# A two-helix minibinder on a GCN5-related N-acetyltransferase

## The covered surface

The surface covered here has two characters. One side is helical and rich in arginine, so it is strongly positive. The other is built from strands and loops and is mostly greasy, with one acidic residue at its edge. It belongs to a GCN5-related N-acetyltransferase from Alphaproteobacteria, a member of a family of enzymes that transfer acetyl groups from acetyl-CoA. The sequence shown may be one domain of the protein.

Target sequence: MPRKHCRIEAASVGDAERLADIRVEAMRPSLEAVGRFDPVRARERFLGSFVAAETRIIKVEEGIAGFFVVRRRSDHFYLDHLHVSPAFQGQGLGRLVVEDLKVEAVSAGLPIRLMALNVSPANAFYLSCGFRFVSQDALDTIYIWAPGA

The binder is a minibinder of 74 residues that meets the target through two of its helices, called helix 1 and helix 2 below.

Starting design: NSKYEGLTGEEILRVDQEEIDMLEDKAAELALFVWMAKKEGDEEWEKASAEFLATALADLERAIARYEAHKAAQ

Predicted structure:
Amino acid sequence: MPRKHCRIEAASVGDAERLADIRVEAMRPSLEAVGRFDPVRARERFLGSFVAAETRIIKVEEGIAGFFVVRRRSDHFYLDHLHVSPAFQGQGLGRLVVEDLKVEAVSAGLPIRLMALNVSPANAFYLSCGFRFVSQDALDTIYIWAPGA
Amino acid sequence: NSKYEGLTGEEILRVDQEEIDMLEDKAAELALFVWMAKKEGDEEWEKASAEFLATALADLERAIARYEAHKAAQ
């Protein structure tokens, strides 16, 4: 089963360049479509904000299938930038990430918070994972998942 | 205002740059949704995505103007 071979690993500083490449190529179709693709700038922004300790890599066998950022705050975990590359989409990797983080959240006694753009397919996905609505602003909907909920 | 209390000029510019970066990321994702909705023929999703894209781009222009104003005051 594909999910049995999936692993989540902490990123190292040496992963920064490869993850930047993945991020820039993921942005290319959308940014070219609106005439805003600048691969040098996009790469510099990713590298400038990269924090290995908060970045986790989704691996399938020997390949990188995606990555995400988990930030621990005093009163919650914040899940950010969940990215699954197109070649691995539709295999339940997003749900695997969420379930792995829920185990960590239960252990810490902390909820998980996240934000999805209002028109994103991610809204339906996170609701299906048991997240609940918190609030909505002009661009984003905020969700929370709490242990025992 | 309050997010700038006690900050140095350099720290103010960093706060402004972080907002710009966030808004650019949101605009990029909204542009993807417009593109995907067009490819799938989903007119409701395309219209909604385009409206949010316009909002994000307007917010981005304001954030850039704020950064430039603070930079000029340095």

On the target, the positive side is formed by Arg23, Arg36, Arg41 and Arg45, with Met27, Pro29, Ser30, Leu31 and Val34 close by. The greasy side includes Leu117, Val119, Pro121, Ala138 and Leu139, and Asp140 supplies the negative charge.

In the starting design, helix 1 of the binder lays Glu24 and Asp25 against the arginines, pairs Lys26 with target Asp140, and rests Glu29, Leu30 and Phe33 on target Leu117. Helix 2 adds Trp45, Phe52, Thr55 and Ala56 over the loops.

No binding has been measured for this page: the structures and the outcomes are all computed. Each trial changes the current lead, which at first is the starting design, and a variant takes over only if it is predicted to be better.

## Helix 1, from the arginines to Leu117

Trial 1 combines the mutations K26R and A28V. The pair is predicted to be damaging, and the current lead stays. Lys26 sits against target Leu117 and forms a salt bridge with Asp140, while Ala28 touches Leu31 and makes a backbone hydrogen bond to Ser30. The model finds no reliable placement for the variant. Arginine keeps lysine's positive charge and valine stays nonpolar like alanine, so the old contacts do not explain the loss, and the two mutations cannot be separated.

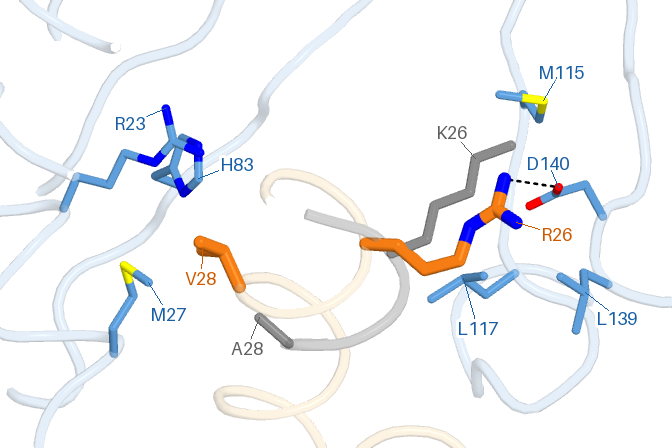
Close-up of K26R and A28V, with the old side chains in gray, the new ones in orange and target residues including Met27, Leu117 and Asp140 in blue. Throughout, dashed lines are the polar contacts of just the one model drawn; the text follows the consensus of the predictions, so the two can differ.

Trial 2 brings together D25Q, L30V and F33H, a combination predicted to be damaging, so nothing is carried forward. In the lead, Asp25 bridges to target Arg23 and Arg45, Leu30 covers Leu117, and Phe33 spans Leu117, Val119, Ser120 and Pro121. With all three changed, the binder's position on the target is no longer predicted with confidence. A likely reason is that the variant gives up negative charge and greasy surface together, though the share of each mutation is unknown.

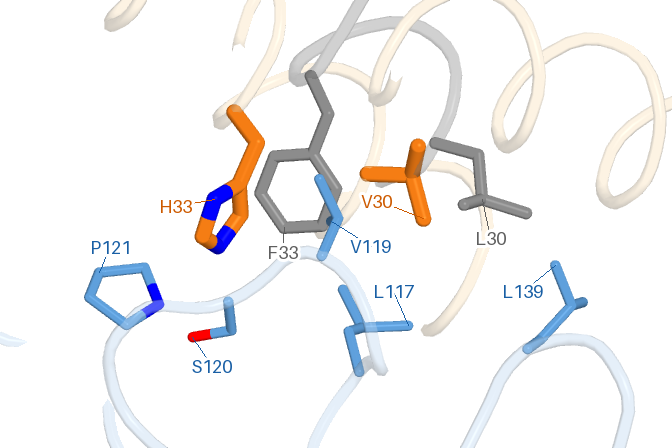
Close-up of F33H and L30V near target residues Leu117, Val119, Ser120 and Pro121.

Trial 3 tests A31G with F33P. The prediction is again damaging, and the lead is unchanged. Ala31 only grazes target Ser30 and Val34, whereas Phe33 is a broad contact over Leu117 and the loop beyond it. The variant has no dependable modelled pose. Glycine and proline both sit poorly within helices, which may be the reason, and proline also removes the aromatic ring.

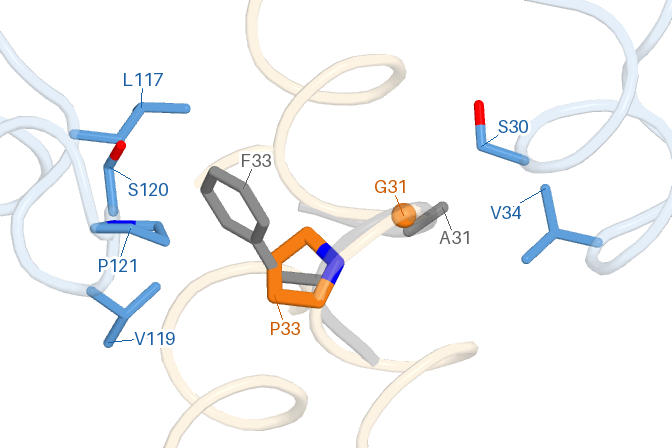
Close-up of F33P and A31G, with the variant laid onto the earlier design's pose, near target residues Ser30, Val34, Leu117 and Pro121.

Trial 4 makes the mutations E24D, D25A and L30F. Together they are predicted to be damaging, and the current lead holds. Glu24 forms salt bridges with target Arg41 and Arg45, and Asp25 with Arg23 and Arg45. Aspartate at 24 keeps the charge on a shorter side chain, but alanine at 25 has no charge at all. That lost charge probably contributes. Leu30, which rests on Leu117, changes in the same step, and the model offers no trustworthy pose from which to apportion the effect.

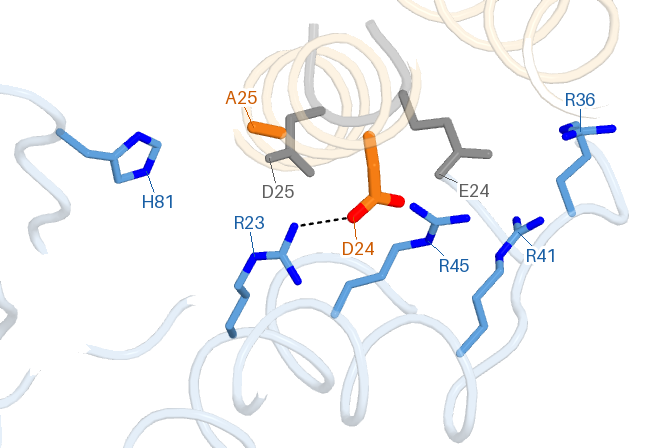
Close-up of E24D and D25A near target residues Arg23, Arg36, Arg41 and Arg45.

Trial 5 introduces K26F, A31I and L32F. This too is predicted to be damaging, and the variant is set aside. Lys26 has a double role, lying on target Leu117 while pairing with Asp140; Ala31 and Leu32 make only light contact around Ser30. Phenylalanine could still cover a greasy neighbor but cannot pair with an acid, a plausible part of the problem. The placement of the variant is uncertain, and the three changes remain entangled.

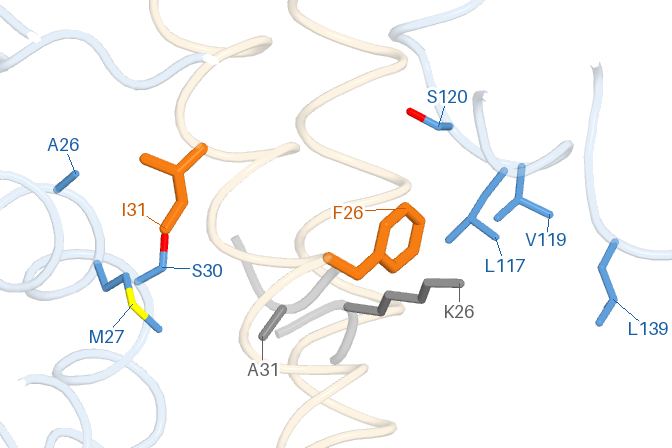
Close-up of K26F and A31I near target residues Met27, Ser30, Leu117 and Val119.

Trial 6 is a single mutation, E29W. It is predicted to be damaging, so Glu29 remains. This residue lies against target Leu117, and a tryptophan might seem a natural partner for a greasy leucine. The variant nevertheless has no well-defined computed pose. Tryptophan is much larger than glutamate, so lack of room is a reasonable inference, and here the effect belongs to this one mutation.

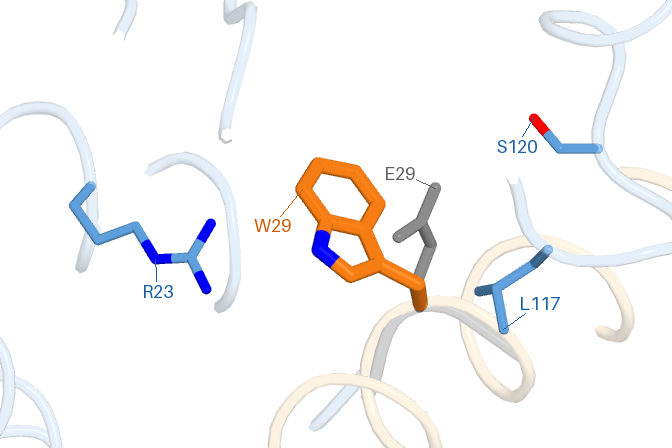
Close-up of E29W, with the variant laid onto the earlier design's pose, near target residues Arg23, Leu117 and Ser120.

Trial 7 pairs A28D with E29T. The two are predicted to be highly advantageous, and both are carried forward in a new current lead. Asp28 still touches target Leu31, loses the backbone hydrogen bond to Ser30, and gains salt bridges with Arg36 and Arg45. Thr29 keeps the contact with Leu117. Elsewhere on the binder, Glu24 now also lies against Arg45, Leu32 reaches Met27 and Trp35 reaches Pro29, while Asp25 gives up its bridge to Arg23. A new negative charge among arginines is the likeliest help, but the pair is not separated.

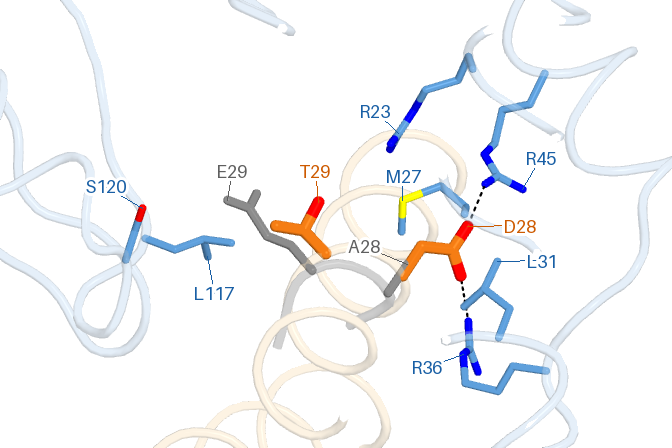
Close-up of A28D and E29T near target residues Leu31, Arg36, Arg45 and Leu117.

Trial 8 puts E24P, A31N and T55R into the new lead. The set is predicted to be severely damaging, and none of it is kept. Glu24 holds Arg41 and Arg45 of the target, Ala31 brushes several residues around Ser30, and Thr55, on helix 2, rests on Leu139. No confident arrangement of the variant emerges. Proline both disrupts helices and lacks glutamate's charge, which probably weighs heavily, although the other two mutations may add to the harm.

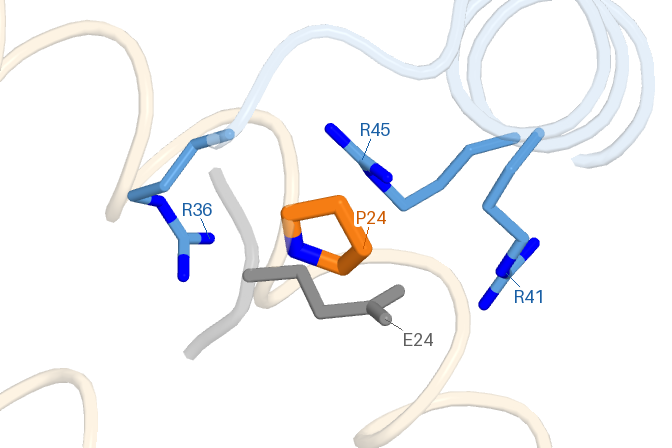
Close-up of E24P, with the variant laid onto the earlier design's pose, near target residues Arg36, Arg41 and Arg45.

## Middle of helix 2 and the start of helix 1

Trial 9 is S49L, on helix 2. Alone, it is predicted to be severely damaging, and Ser49 stays. The serine has only a slight contact with target Val119, and the leucine fills that out. Meanwhile helix 1 loses contacts: Asp21 leaves Arg45, Asp28 loses its bridge to Arg36, and Leu32 leaves Met27. Asp25 gains contact with His81, and Ala31 with Val34. The larger side chain may disturb the fit of helix 1, but these changes do not fully account for so large an effect.

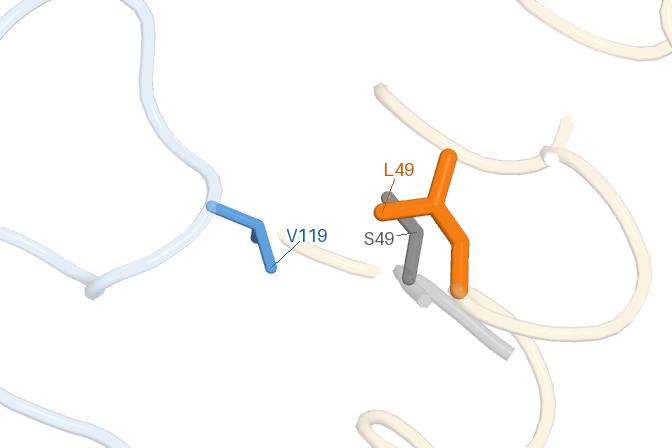
Close-up of S49L near target residue Val119.

Trial 10 is Q17H, early in helix 1. It is predicted to be tolerated, with no real change, so the lead keeps Gln17. The glutamine just grazes target Arg41, and the histidine has no lasting contact. Nearby, Asp21 trades its packing against Arg45 for a backbone hydrogen bond to the same residue. So little contact is at stake that a neutral result is unsurprising.

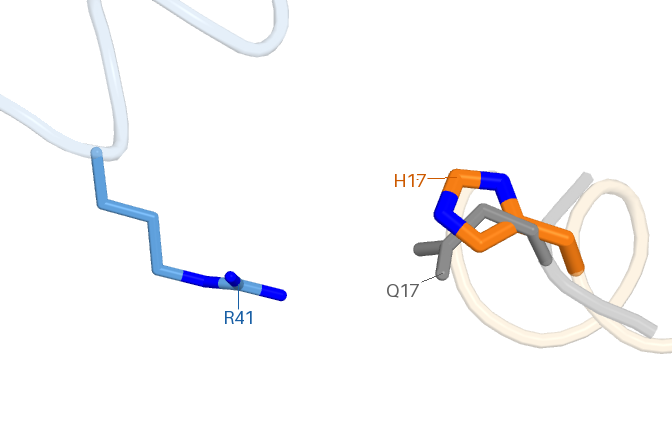
Close-up of Q17H near target residue Arg41.

## Far end of helix 2 and the Ala138–Leu139 loop

Trial 11 joins E44K, D59F and E68R. The combination is predicted to be advantageous, and all three mutations enter the current lead. Positions 44 and 68 have no lasting contact with the target before or after. Asp59 only skims Leu139, whereas Phe59 lies across Ala138 and Leu139. Greasy surface meeting greasy surface is a sensible explanation, but the charge changes at 44 and 68 come along with it, so Phe59 cannot be given sole credit.

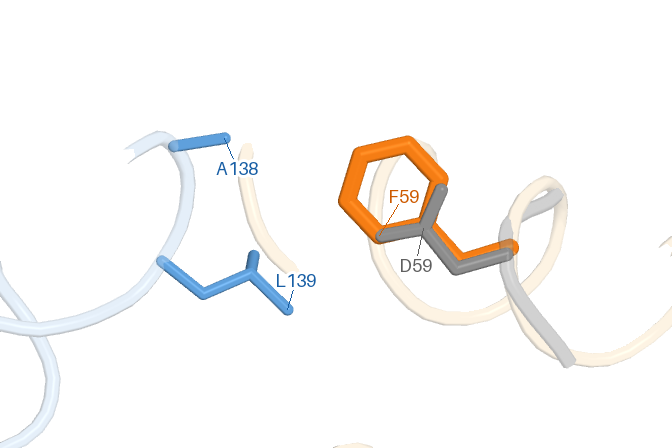
Close-up of D59F near target residues Ala138 and Leu139.

Trial 12 spreads D21E, L32Y and F52V over both helices. Overall the set is predicted to be tolerated, about level with the lead, and is not adopted. Glu21 bridges to target Arg45 where Asp21 bridges to Arg41. Tyr32 keeps Ser30 but loses Met27, and Val52 keeps Val119 and Leu139 but loses Asn118. Asp28 exchanges its bridge to Arg45 for one to Arg41. Gains and losses appear to offset each other, which could also hide opposing effects of single mutations.

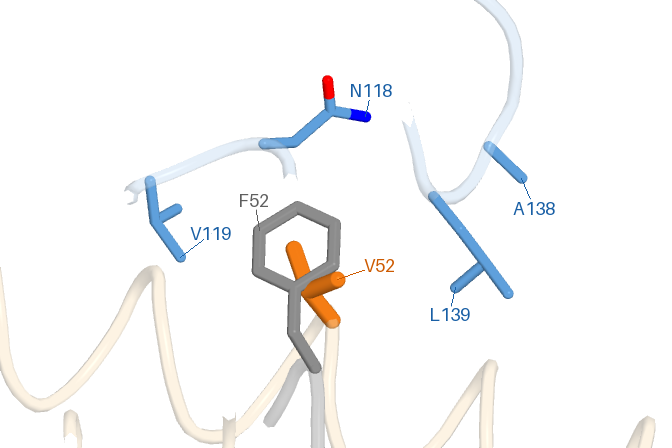
Close-up of F52V near target residues Asn118, Val119, Ala138 and Leu139.

Trial 13 combines W45V with F59E. It is predicted to be severely damaging, and Trp45 and Phe59 both remain. Trp45 uses its side chain to hydrogen bond to the backbone of target Val119 and also covers Pro121; valine makes no lasting contact there. Glu59 still touches Leu139 but leaves Ala138. Valine is smaller and cannot form that side-chain hydrogen bond, a probable cause, though the change at 59 may share the blame.

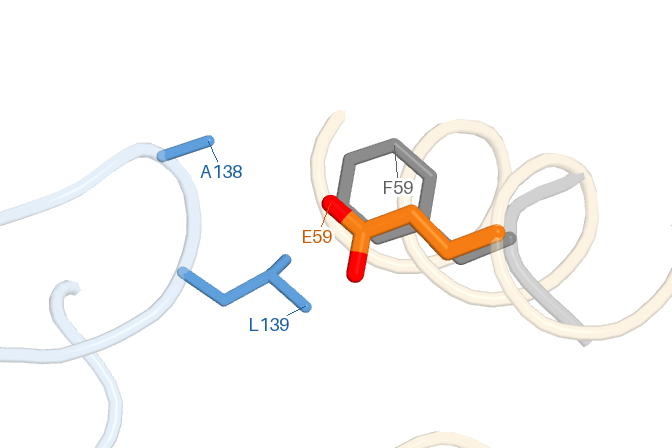
Close-up of F59E near target residues Ala138 and Leu139.

## The arginine cluster again

Trial 14 is E24F, on helix 1. This single mutation is predicted to be severely damaging, and Glu24 is retained. The glutamate bridges to target Arg41 and Arg45; the phenylalanine merely rests against Arg41. Asp21 picks up a bridge to Arg45, but Asp28 loses its bridges to both Arg36 and Arg45. The likely reason is simple: an uncharged ring cannot replace an acid between two arginines.

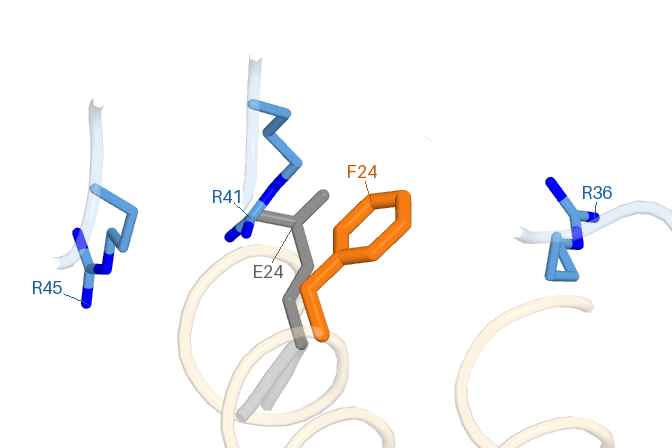
Close-up of E24F near target residues Arg36, Arg41 and Arg45.

Trial 15 is D28E. It is predicted to be tolerated, roughly equal to the lead, which therefore keeps Asp28. Glu28 still touches target Leu31 and bridges to Arg45, but no longer to Arg36. The negative charge survives the swap, which probably explains why so little changes.

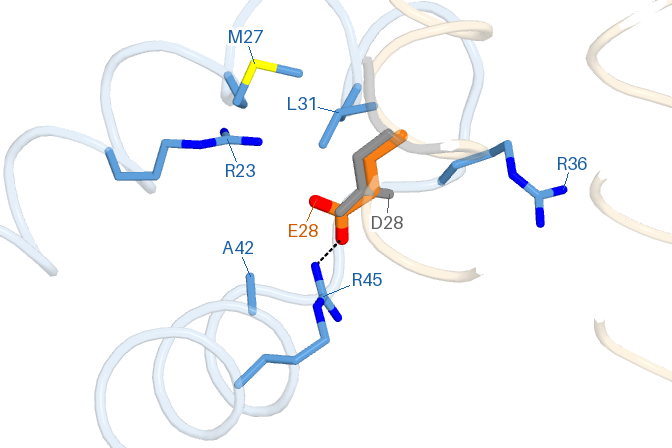
Close-up of D28E near target residues Leu31, Arg36 and Arg45.

## Position 52 over Leu139

Trial 16 is F52N, on helix 2. The mutation is predicted to be advantageous, and Asn52 joins the lead. Phe52 touches target Asn118, Val119 and Leu139, while the smaller, polar asparagine keeps only Leu139. Fewer contacts accompany a better prediction, so the contacts do not explain this gain.

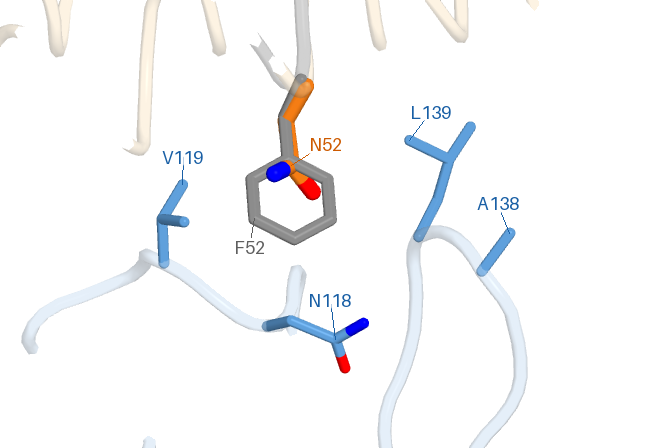
Close-up of F52N near target residues Asn118, Val119, Ala138 and Leu139.

## The final design

The lead after this trial is the best design overall, and it is predicted to be far better than the start. It carries A28D, E29T, E44K, F52N, D59F and E68R.

Final design: NSKYEGLTGEEILRVDQEEIDMLEDKADTLALFVWMAKKEGDEKWEKASAENLATALAFLERAIARYRAHKAAQ

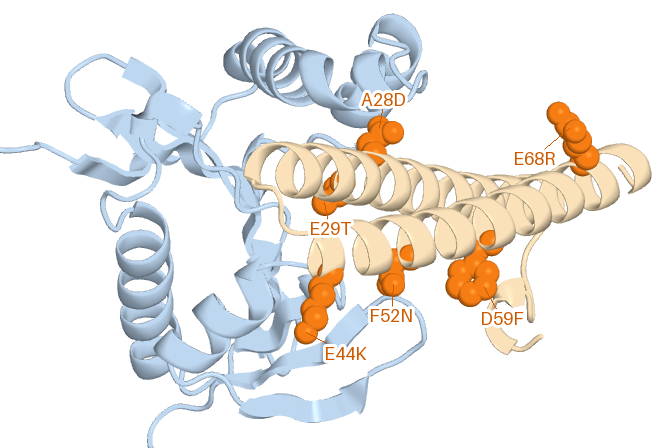
The whole final complex, with the target in pale blue, the binder in pale orange and the side chains that differ from the start as orange spheres.

## What this target wants from a binder

The predictions favor an acidic face on helix 1 against the target's arginines. Glu24 has the clearest support, since phenylalanine alone is severely damaging there. At position 28, aspartate arrives in a highly advantageous pair and glutamate does equally well, so an acid of either length seems suitable. Asp25 also looks worth keeping, though its replacements were only tested in company.

Beside this face, Lys26 matches target Asp140, and Leu30 and Phe33 cover Leu117. Every set that changes one of them is predicted to be damaging, but none isolates the position. Position 29 is clearer about what to avoid: tryptophan alone is damaging, while the small threonine is accepted within a favorable pair.

On helix 2, the predictions favor keeping Trp45 for Val119 and Pro121, and an aromatic residue at 59 for Ala138 and Leu139, both with the doubt that comes from combined mutations. Position 52 does not need a large aromatic, and asparagine is preferred to phenylalanine. Position 49 should stay small, because leucine there is severely damaging despite its added contact.

More contact is therefore not a reliable guide by itself. The safer course is to match charge with opposite charge, keep greasy side chains where there is room for them, and avoid proline within the helices.